How does a small helical protein hold on to a surface that is part greasy, part charged and part loop? Nonpolar side chains gain from being covered, but polar groups that give up their water need new partners in return. That is the problem posed by our site on the helix-turn-helix regulatory protein GntR from Caldicellulosiruptor. All structures and changes in binding described here are computed predictions, and none is a measurement.

The target: MLKLVISQMSNQPIYEQIKNQIKKQIIEGSLKAGDGLPSIRVLAKELNVSVITTKRAYEELEKEGFIVTVPARRTFVAGIDREKISTLGLQEIENDLKAIVQKAKILGVDLKKLLETIERLYKGEEGQR

The starting design, a 65-residue minibinder: SSESELEEKRKIMEEYKQDGLIKIQGLRQQIQNQPDPGVRKKLRKQKEELLEMLVEFYQEELEAV

Folding the sequences together gives this model.
Amino acid sequence: MLKLVISQMSNQPIYEQIKNQIKKQIIEGSLKAGDGLPSIRVLAKELNVSVITTKRAYEELEKEGFIVTVPARRTFVAGIDREKISTLGLQEIENDLKAIVQKAKILGVDLKKLLETIERLYKGEEGQR
Amino acid sequence: SSESELEEKRKIMEEYKQDGLIKIQGLRQQIQNQPDPGVRKKLRKQKEELLEMLVEFYQEELEAV
């Protein structure tokens, strides 16, 4: 079931919030290839946003290959193989790391300290049993 | 038929236009009634974004004619 939480107070445009949350659910696997999605009108009504907003979000998702629209305006999650999903996830991680590295350079944190910090967080975030 | 299909497309385009204008007007009223300047700024940003998308939609409609 598609679940979206939209905030007018976010710095992110509403159409981008919609797009990114749907994309996240596809990458996480809670939306699977072949799953039906609501129409842009139904989604706009449910989210209390303009239909143009949901139209833009769906157009961008389709351009990126995450969804497909078939005749009669039915929209489905596209079949994306596991390797492509893993690659997209790694790209997102890399983008976040670029921002962190830039901040570390500005603050004068050396590479060794940064690597130790990442290792500690990775091992602690696992919550191993 | 082609003529029935064109009339349906025209109705959909008008619906999206009216929906967009109603949402813009709602945002204008929210901004006017909002005392917090930080919240007003965010509402203005949302309004400007929607207006930009609506203008883009109208330009595409004009080019299709």
């Amino acid at each position: 079931m598609l679940k979206l939480v939209i905030s007018q107070m976010s710095n992110q445009p509403i159409y981008e919030q919609i797009k990114n949350q749907i994309k996240k659910q596809i990458i996480e696997g809670s939306l699977k290839a072949g799953d039906g999605l609501p129409s842009i009108r139904v989604l706009a009504k449910e989210l209390n946003v303009s239909v143009i907003t949901t139209k833009r979000a769906y157009e961008e998702l389709e351009k990126e290959g995450f969804i497909v629209t078939v005749p009669a305006r039915r929209t489905f999650v596209a079949g994306i193989d596991r390797e492509k999903i893993s690659t997209l996830g790694l790209q997102e991680i890399e983008n976040d790391l670029k921002a962190i590295v830039q901040k570390a350079k500005i603050l004068g944190v050396d590479l060794k300290k940064l690597l130790e910090t990442i290792e500690r967080l990775y091992k602690g975030e696992e919550g191993q049993r | 038929s082609s003529e029935s299909e064109l009339e349906e497309k025209r109705k959909i385009m008008e619906e999206y236009k009216q929906d967009g204008l109603i949402k813009i007007q709602g945002l204008r009223q929210q901004i006017q009634n909002q005392p917090d300047p930080g919240v007003r700024k965010k509402l203005r940003k949302q309004k400007e974004e929607l207006l930009e998308m609506l203008v883009e939609f109208y330009q595409e409609e004009l080019e299709a004619v």

Every step mutates the running best, initially this starting design, for which no reliable binding pose is predicted.

Is it bad news for binding to put aspartate in place of Glu15 in the binder's first helix, with aspartate in place of Glu49 and histidine in place of Leu50 in its second?

Result: Yes, predicted binding suffers. Two acids shorten and a hydrophobic side chain turns polar, but neither version docks convincingly, so contacts cannot explain the decline.

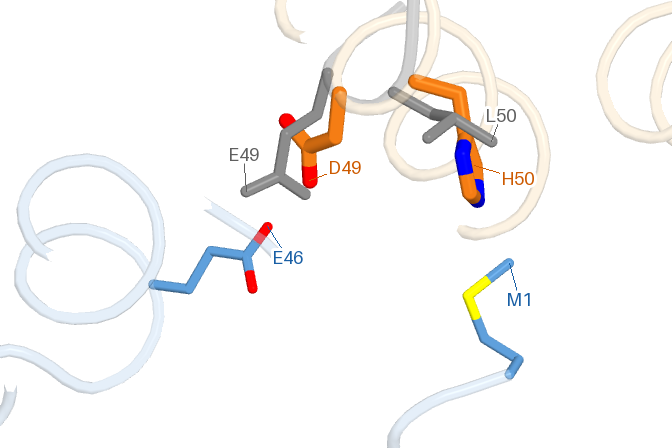
Aspartate for Glu49 and histidine for Leu50, overlaid near target Met1 and Glu46, with old side chains gray, new ones orange and target residues blue. Here and below, any dashes link polar atoms that lie close in one sampled model; a bond that most other predictions lack is treated as absent in the text.

True or false: arginine in place of Lys42, valine in place of Glu49 and tryptophan in place of Phe57, all in the second helix, would cost some binding.

Result: True, the prediction is weaker. Again there is no trustworthy pose to interpret, and the starting design remains the running best.

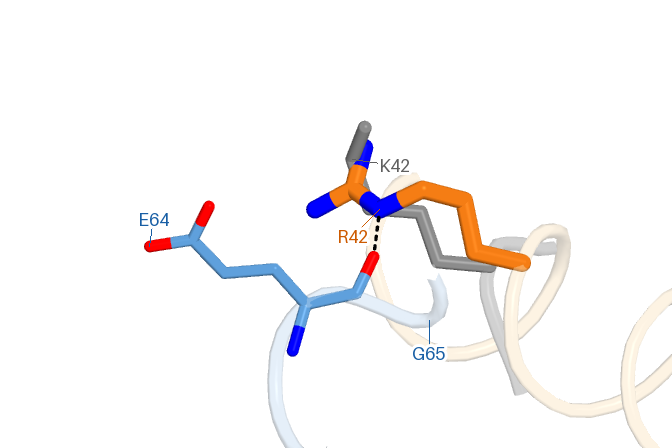
Arginine for Lys42, overlaid near target Glu64 and Gly65.

With histidine in place of Lys23, in the first helix, does the binder bind more or less avidly?

Result: More avidly, by prediction, and a definite pose appears. His23 hydrogen-bonds to the backbone of target Val49 and rests against that residue and target Ser50. A compact ring that can both pack and hydrogen-bond plausibly suits this loop better than a flexible, charged lysine. We carry His23 forward.

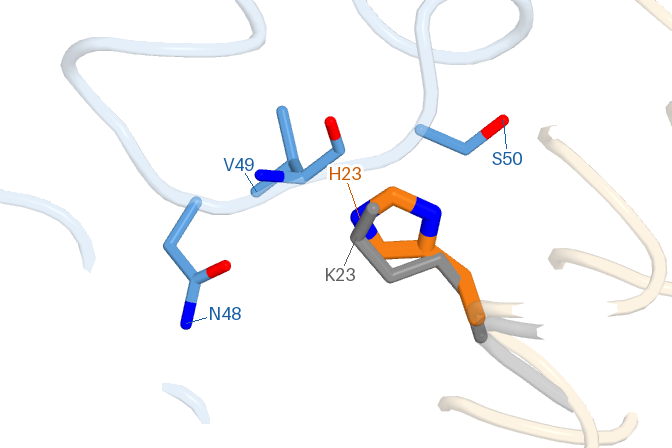
Histidine for Lys23, with target Asn48, Val49 and Ser50.

Is the version with leucine in place of Lys42 and serine in place of Leu50 a better binder than the running best?

Result: No, it is predicted to be far poorer, with no dependable pose. In the running best, Lys42 lies against target Met9 and hydrogen-bonds to its backbone and to target Asn11, while Leu50 covers target Ser50. Leucine's side chain cannot make those bonds and serine covers little, so either mutation could be responsible.

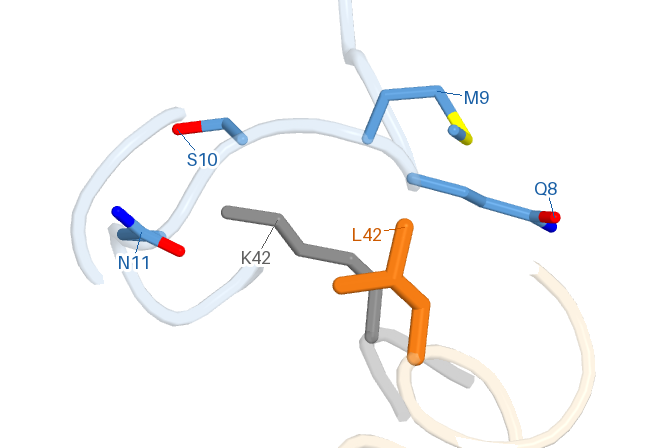
Leucine for Lys42, with target Gln8, Met9, Ser10 and Asn11.

Would you estimate that phenylalanine in place of both Tyr16 and Leu27, in the first helix, improves, impairs or maintains binding?

Result: It improves predicted binding, and both mutations stay. Phe16 keeps tyrosine's contacts with target Val51, Ile52 and Lys55, and this largely nonpolar patch may have no use for a hydroxyl. Phe27 settles against target Gln8, which leucine only grazed. Binder Gln46 also gains hydrogen bonds to the backbone of target Ser10, Gln12 and Ile14. We cannot divide the credit between the two rings.

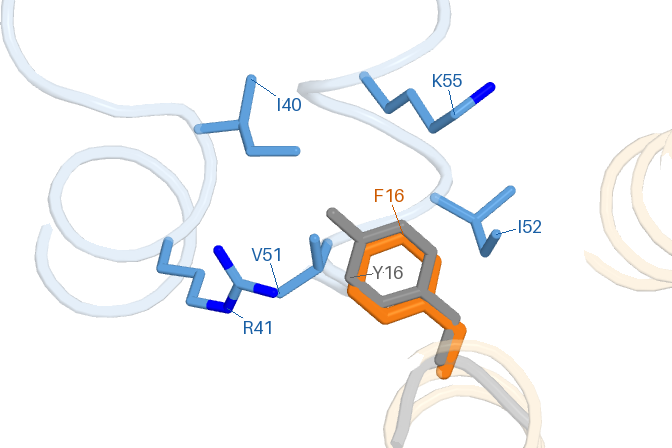
Phenylalanine for Tyr16, with target Ile40, Arg41, Val51, Ile52 and Lys55.

Does binding suffer with threonine in place of Ile12, alanine in place of Gly20 and histidine in place of Gln46?

Result: No, predicted binding rises, and all three join the running best. Like glutamine, His46 packs against target Gln8 and Ile14, but its backbone partners are now target Gln8 and Ser10. In the first helix, Thr12 only brushes target Arg41, and Ala20 lightly touches target Ser50 and Ile52; alanine also favors a helix more than glycine does. Binder Phe16 gains contact with target Arg41, while binder Leu43 leaves target Met9. Any of the mutations may contribute.

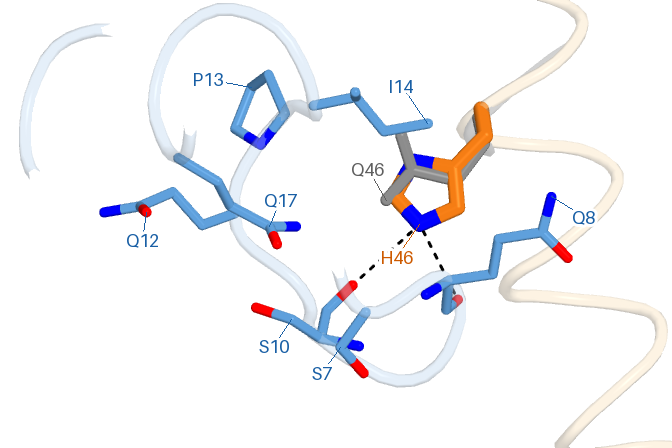
Histidine for Gln46, with target Gln8, Ser10, Gln12 and Ile14.

True or false: aspartate in place of Glu8 and phenylalanine in place of Leu50 would weaken binding.

Result: True, in the model. Shortening the first-helix acid removes a glancing contact with target Arg73. Phe50 covers target Ser50 just as leucine does, finding no new partner, and binder Phe16 slips off target Arg41. The extra bulk may shift the binder, though that is only an inference.

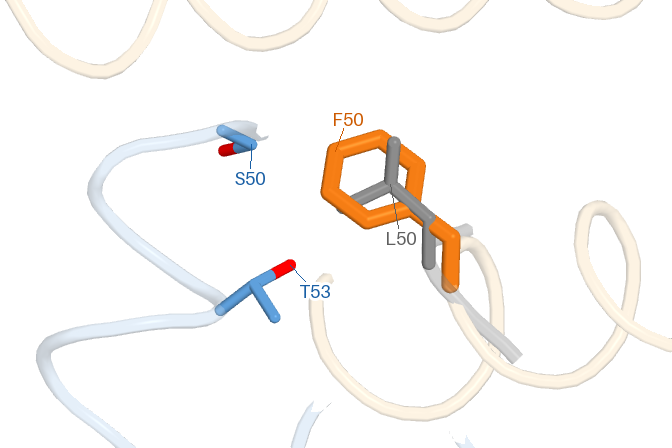
Phenylalanine for Leu50, with target Ser50 and Thr53.

After alanine in place of His46 and tyrosine in place of Met53, both in the second helix, is binding tighter or looser?

Result: Much looser, the prediction says, and the pose becomes uncertain. Alanine cannot reproduce histidine's hydrogen bonds to the target loop. Met53 fits against target Tyr15, Thr53 and Arg56, where a rigid tyrosine may be awkward. Two packing sites change together, so neither takes the blame alone.

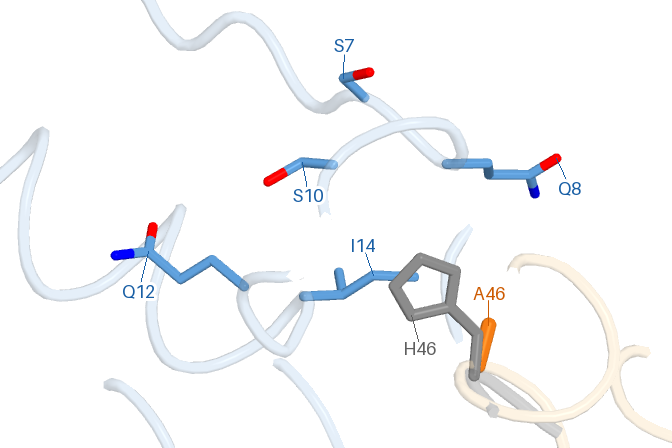
Alanine for His46, overlaid near target Gln8, Ser10 and Ile14.

Does a version with glutamine in place of Glu15 and valine in place of His46 outdo the running best?

Result: No, its computed binding is far poorer, and it lacks a credible pose. Glu15 forms a salt bridge with target Arg41, which neutral glutamine cannot do. Valine offers nonpolar surface but no side-chain partner for the target's backbone. Both polar attachments may matter.

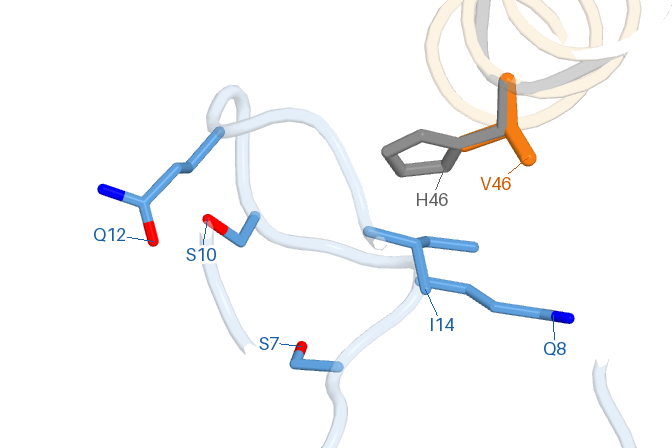
Valine for His46, overlaid near target Gln8, Ser10 and Ile14.

What is your estimate for arginine in place of Lys9, in the first helix, and glutamate in place of Tyr58, in the second?

Result: Binding likely improves, according to the model, and we keep both. Neither position touches the target consistently, before or after, so the contacts do not explain the gain. An effect on the binder's own helices or overall charge is possible.

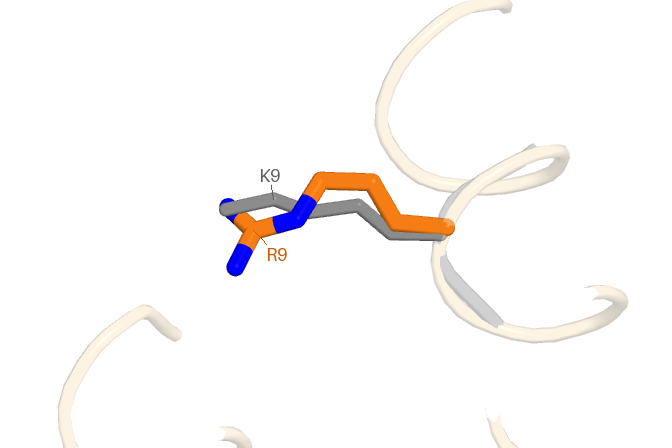
Arginine for Lys9, with no target residue close enough to draw.

Is leucine in place of Glu15, together with valine in place of Ala20, bad news?

Result: Yes, predicted binding falls sharply. The salt bridge to target Arg41 disappears, and Leu15 finds no lasting contact. Val20 now presses on target Ile52 and binder Asp19 on target Ser50, but binder Phe16 loses target Ile40 and Arg41. The new packing seems a poor trade for the charge pair and the ring's fuller fit.

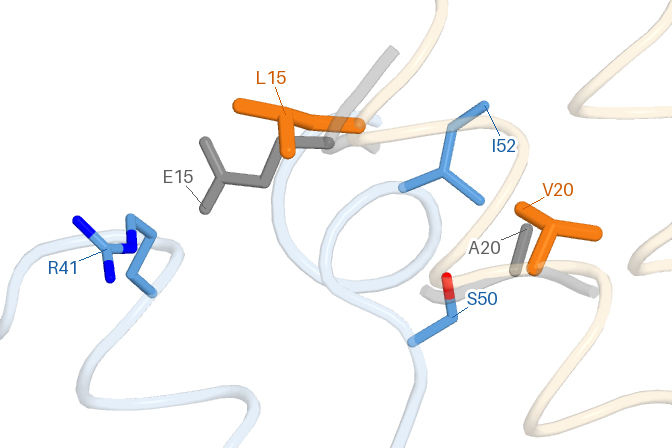
Valine for Ala20 and leucine for Glu15, with target Arg41, Ser50 and Ile52.

True or false: aspartate in place of Phe57 would cost the binder some of its hold.

Result: True, some predicted binding is lost. Phe57 lies against target Ile52 and Lys55, whereas Asp57 gives up that packing and forms a salt bridge with the same lysine. This single mutation suggests that covering nonpolar surface is worth more here than pairing charges, which water competes for.

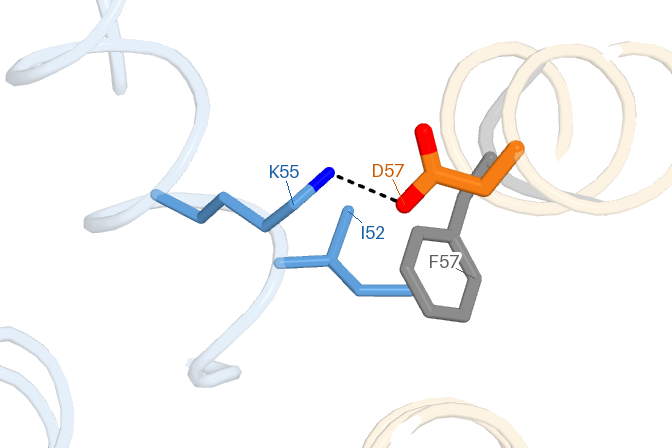
Aspartate for Phe57, with target Ile52 and Lys55.

With serine in place of His23, aspartate in place of Leu50 and serine in place of Phe57, is binding more or less avid?

Result: Far less avid, by computation, with no settled pose. His23 and Leu50 both cover target Ser50, and Phe57 covers nearby target Ile52. Small polar replacements probably strip packing from this whole stretch, though their shares cannot be separated.

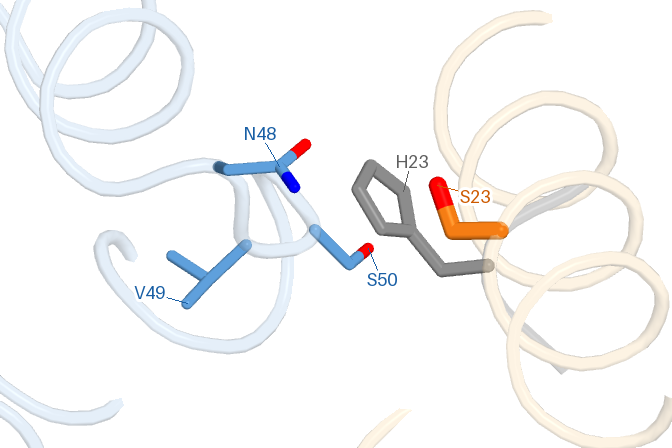
Serine for His23, overlaid near target Asn48, Val49 and Ser50.

Does arginine in place of Glu7 make a better binder than the running best?

Result: No, the two are predicted to be on par. Neither side chain at this first-helix position makes regular contact with the target, which may be why reversing the charge matters little. We keep Glu7.

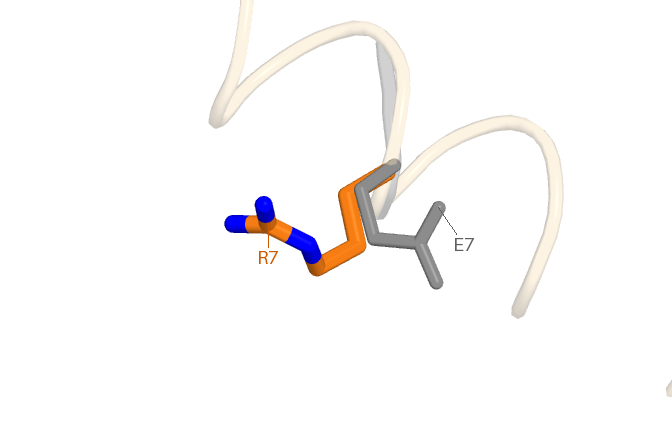
Arginine for Glu7, with no target residue close enough to draw.

Do aspartate in place of Glu15 and leucine in place of Phe57 improve, impair or maintain binding?

Result: They impair it, in the prediction. Asp15 still pairs with target Arg41, but binder Phe16 loses its contact there, and Leu57 only skims target Ile52 and Lys55. Both replacements keep the general chemistry in a smaller side chain, which suggests that reach matters at one or both positions.

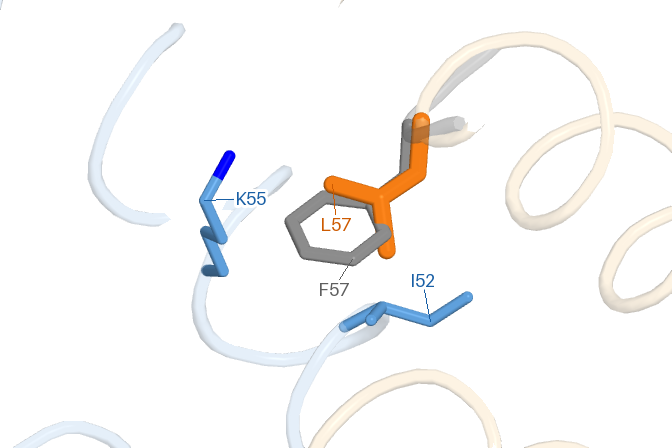
Leucine for Phe57, with target Ile52 and Lys55.

Does it hurt to put isoleucine in place of Thr12 and glutamate in place of His46?

Result: Yes, modelled binding drops steeply. The restored Ile12 grazes target Arg41 and Arg73, just as Thr12 does in the running best. Glu46 packs against target Pro13 and Ile14 and bonds to the latter's backbone, but the bonds to target Gln8 and Ser10 vanish, and binder Leu43 leaves target Gln8. Position 46 is the likelier cause: unlike histidine or glutamine, a charged glutamate side chain cannot donate hydrogen bonds.

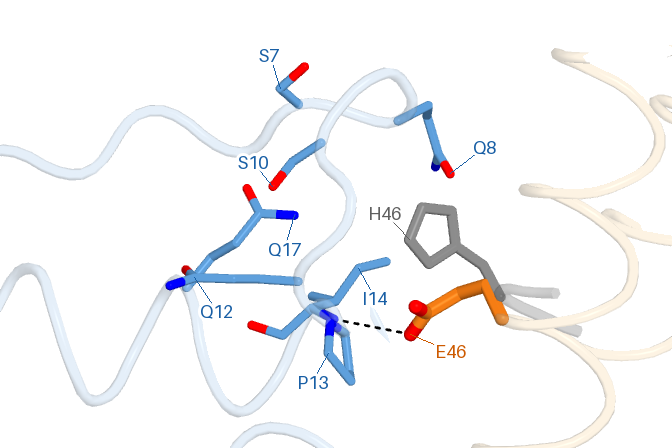
Glutamate for His46, with target Gln8, Ser10, Pro13 and Ile14.

True or false: glutamate in place of Met53 and tyrosine in place of Phe57 would lose some binding.

Result: False; predicted binding is about the same. Glu53 trades methionine's packing on target Tyr15, Thr53 and Arg56 for contact with target Ile52 and a hydrogen bond to target Thr53. Tyr57 keeps the ring against target Ile52 and Lys55. Both may be tolerated, or their effects may cancel; the running best is unchanged.

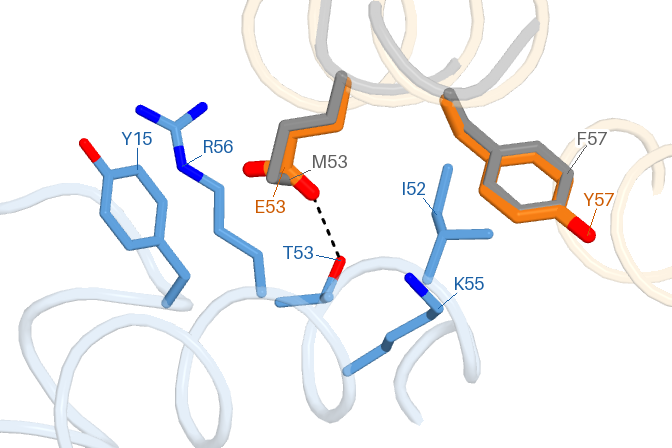
Glutamate for Met53 and tyrosine for Phe57, with target Tyr15, Ile52, Thr53, Lys55 and Arg56.

After glutamine in place of Phe16 and arginine in place of Glu49, does the binder hold more or less avidly?

Result: Much less avidly, it is predicted, and no reliable pose remains. Phe16 nestles among target Ile40, Arg41, Val51, Ile52 and Lys55, a patch that polar glutamine probably fills poorly. Arg49 also reverses the charge of a residue resting on target Pro13 and may share the blame.

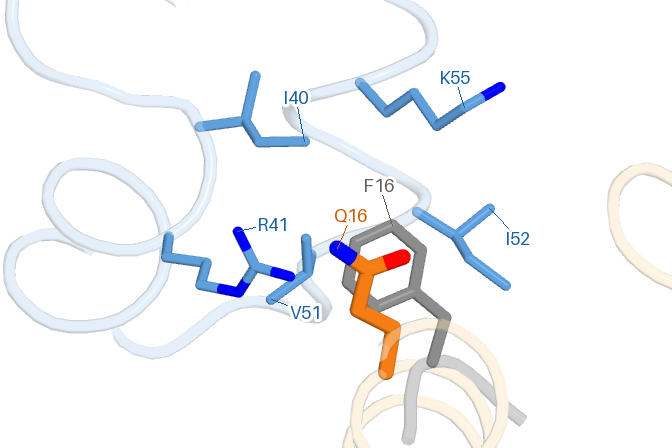
Glutamine for Phe16, overlaid near target Ile40, Arg41, Val51, Ile52 and Lys55.

The best design overall carries Arg9, Thr12, Phe16, Ala20, His23, Phe27, His46 and Glu58. It has a well-defined modelled interface and is predicted to bind far better than the start.

Its sequence: SSESELEERRKTMEEFKQDALIHIQGFRQQIQNQPDPGVRKKLRKHKEELLEMLVEFEQEELEAV

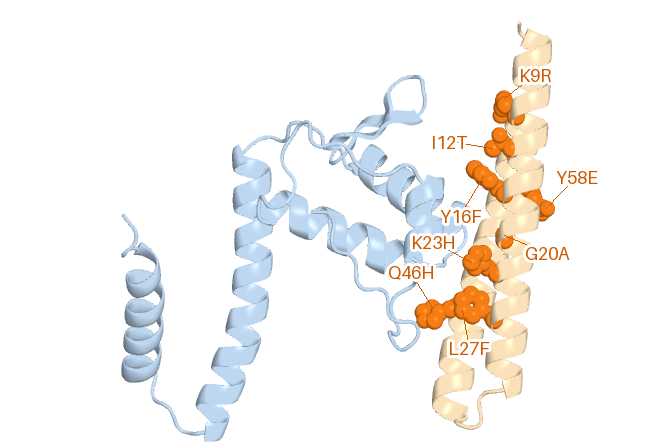
The final complex, with the target pale blue, the binder pale orange and side chains that differ from the start as orange spheres.

So what does this target want? The predictions favor aromatic rings at binder positions 16 and 57, against target Ile52 and Lys55, and glutamate at 15 to pair with target Arg41. For the loops, they favor side chains that both pack and hydrogen-bond to backbone: His23 at target Val49, His46 at target Gln8 and Ser10, and Lys42 at target Met9.

Around these, binder Leu50 covers target Ser50, and position 53 takes methionine or, alongside Tyr57, glutamate. Binder Asp19 bonds to target Ser50 and Val51, Lys45 to the backbone of target Asn11, and Glu56 pairs with target Arg56, though none of these three was varied.

The predictions argue against trading the ring at 57 for a charge, shrinking the packing side chains, neutralizing position 15, and placing a nonpolar or acidic residue at 46. Most of those warnings come from combined mutations, so they are firmer about the pattern than about any one residue.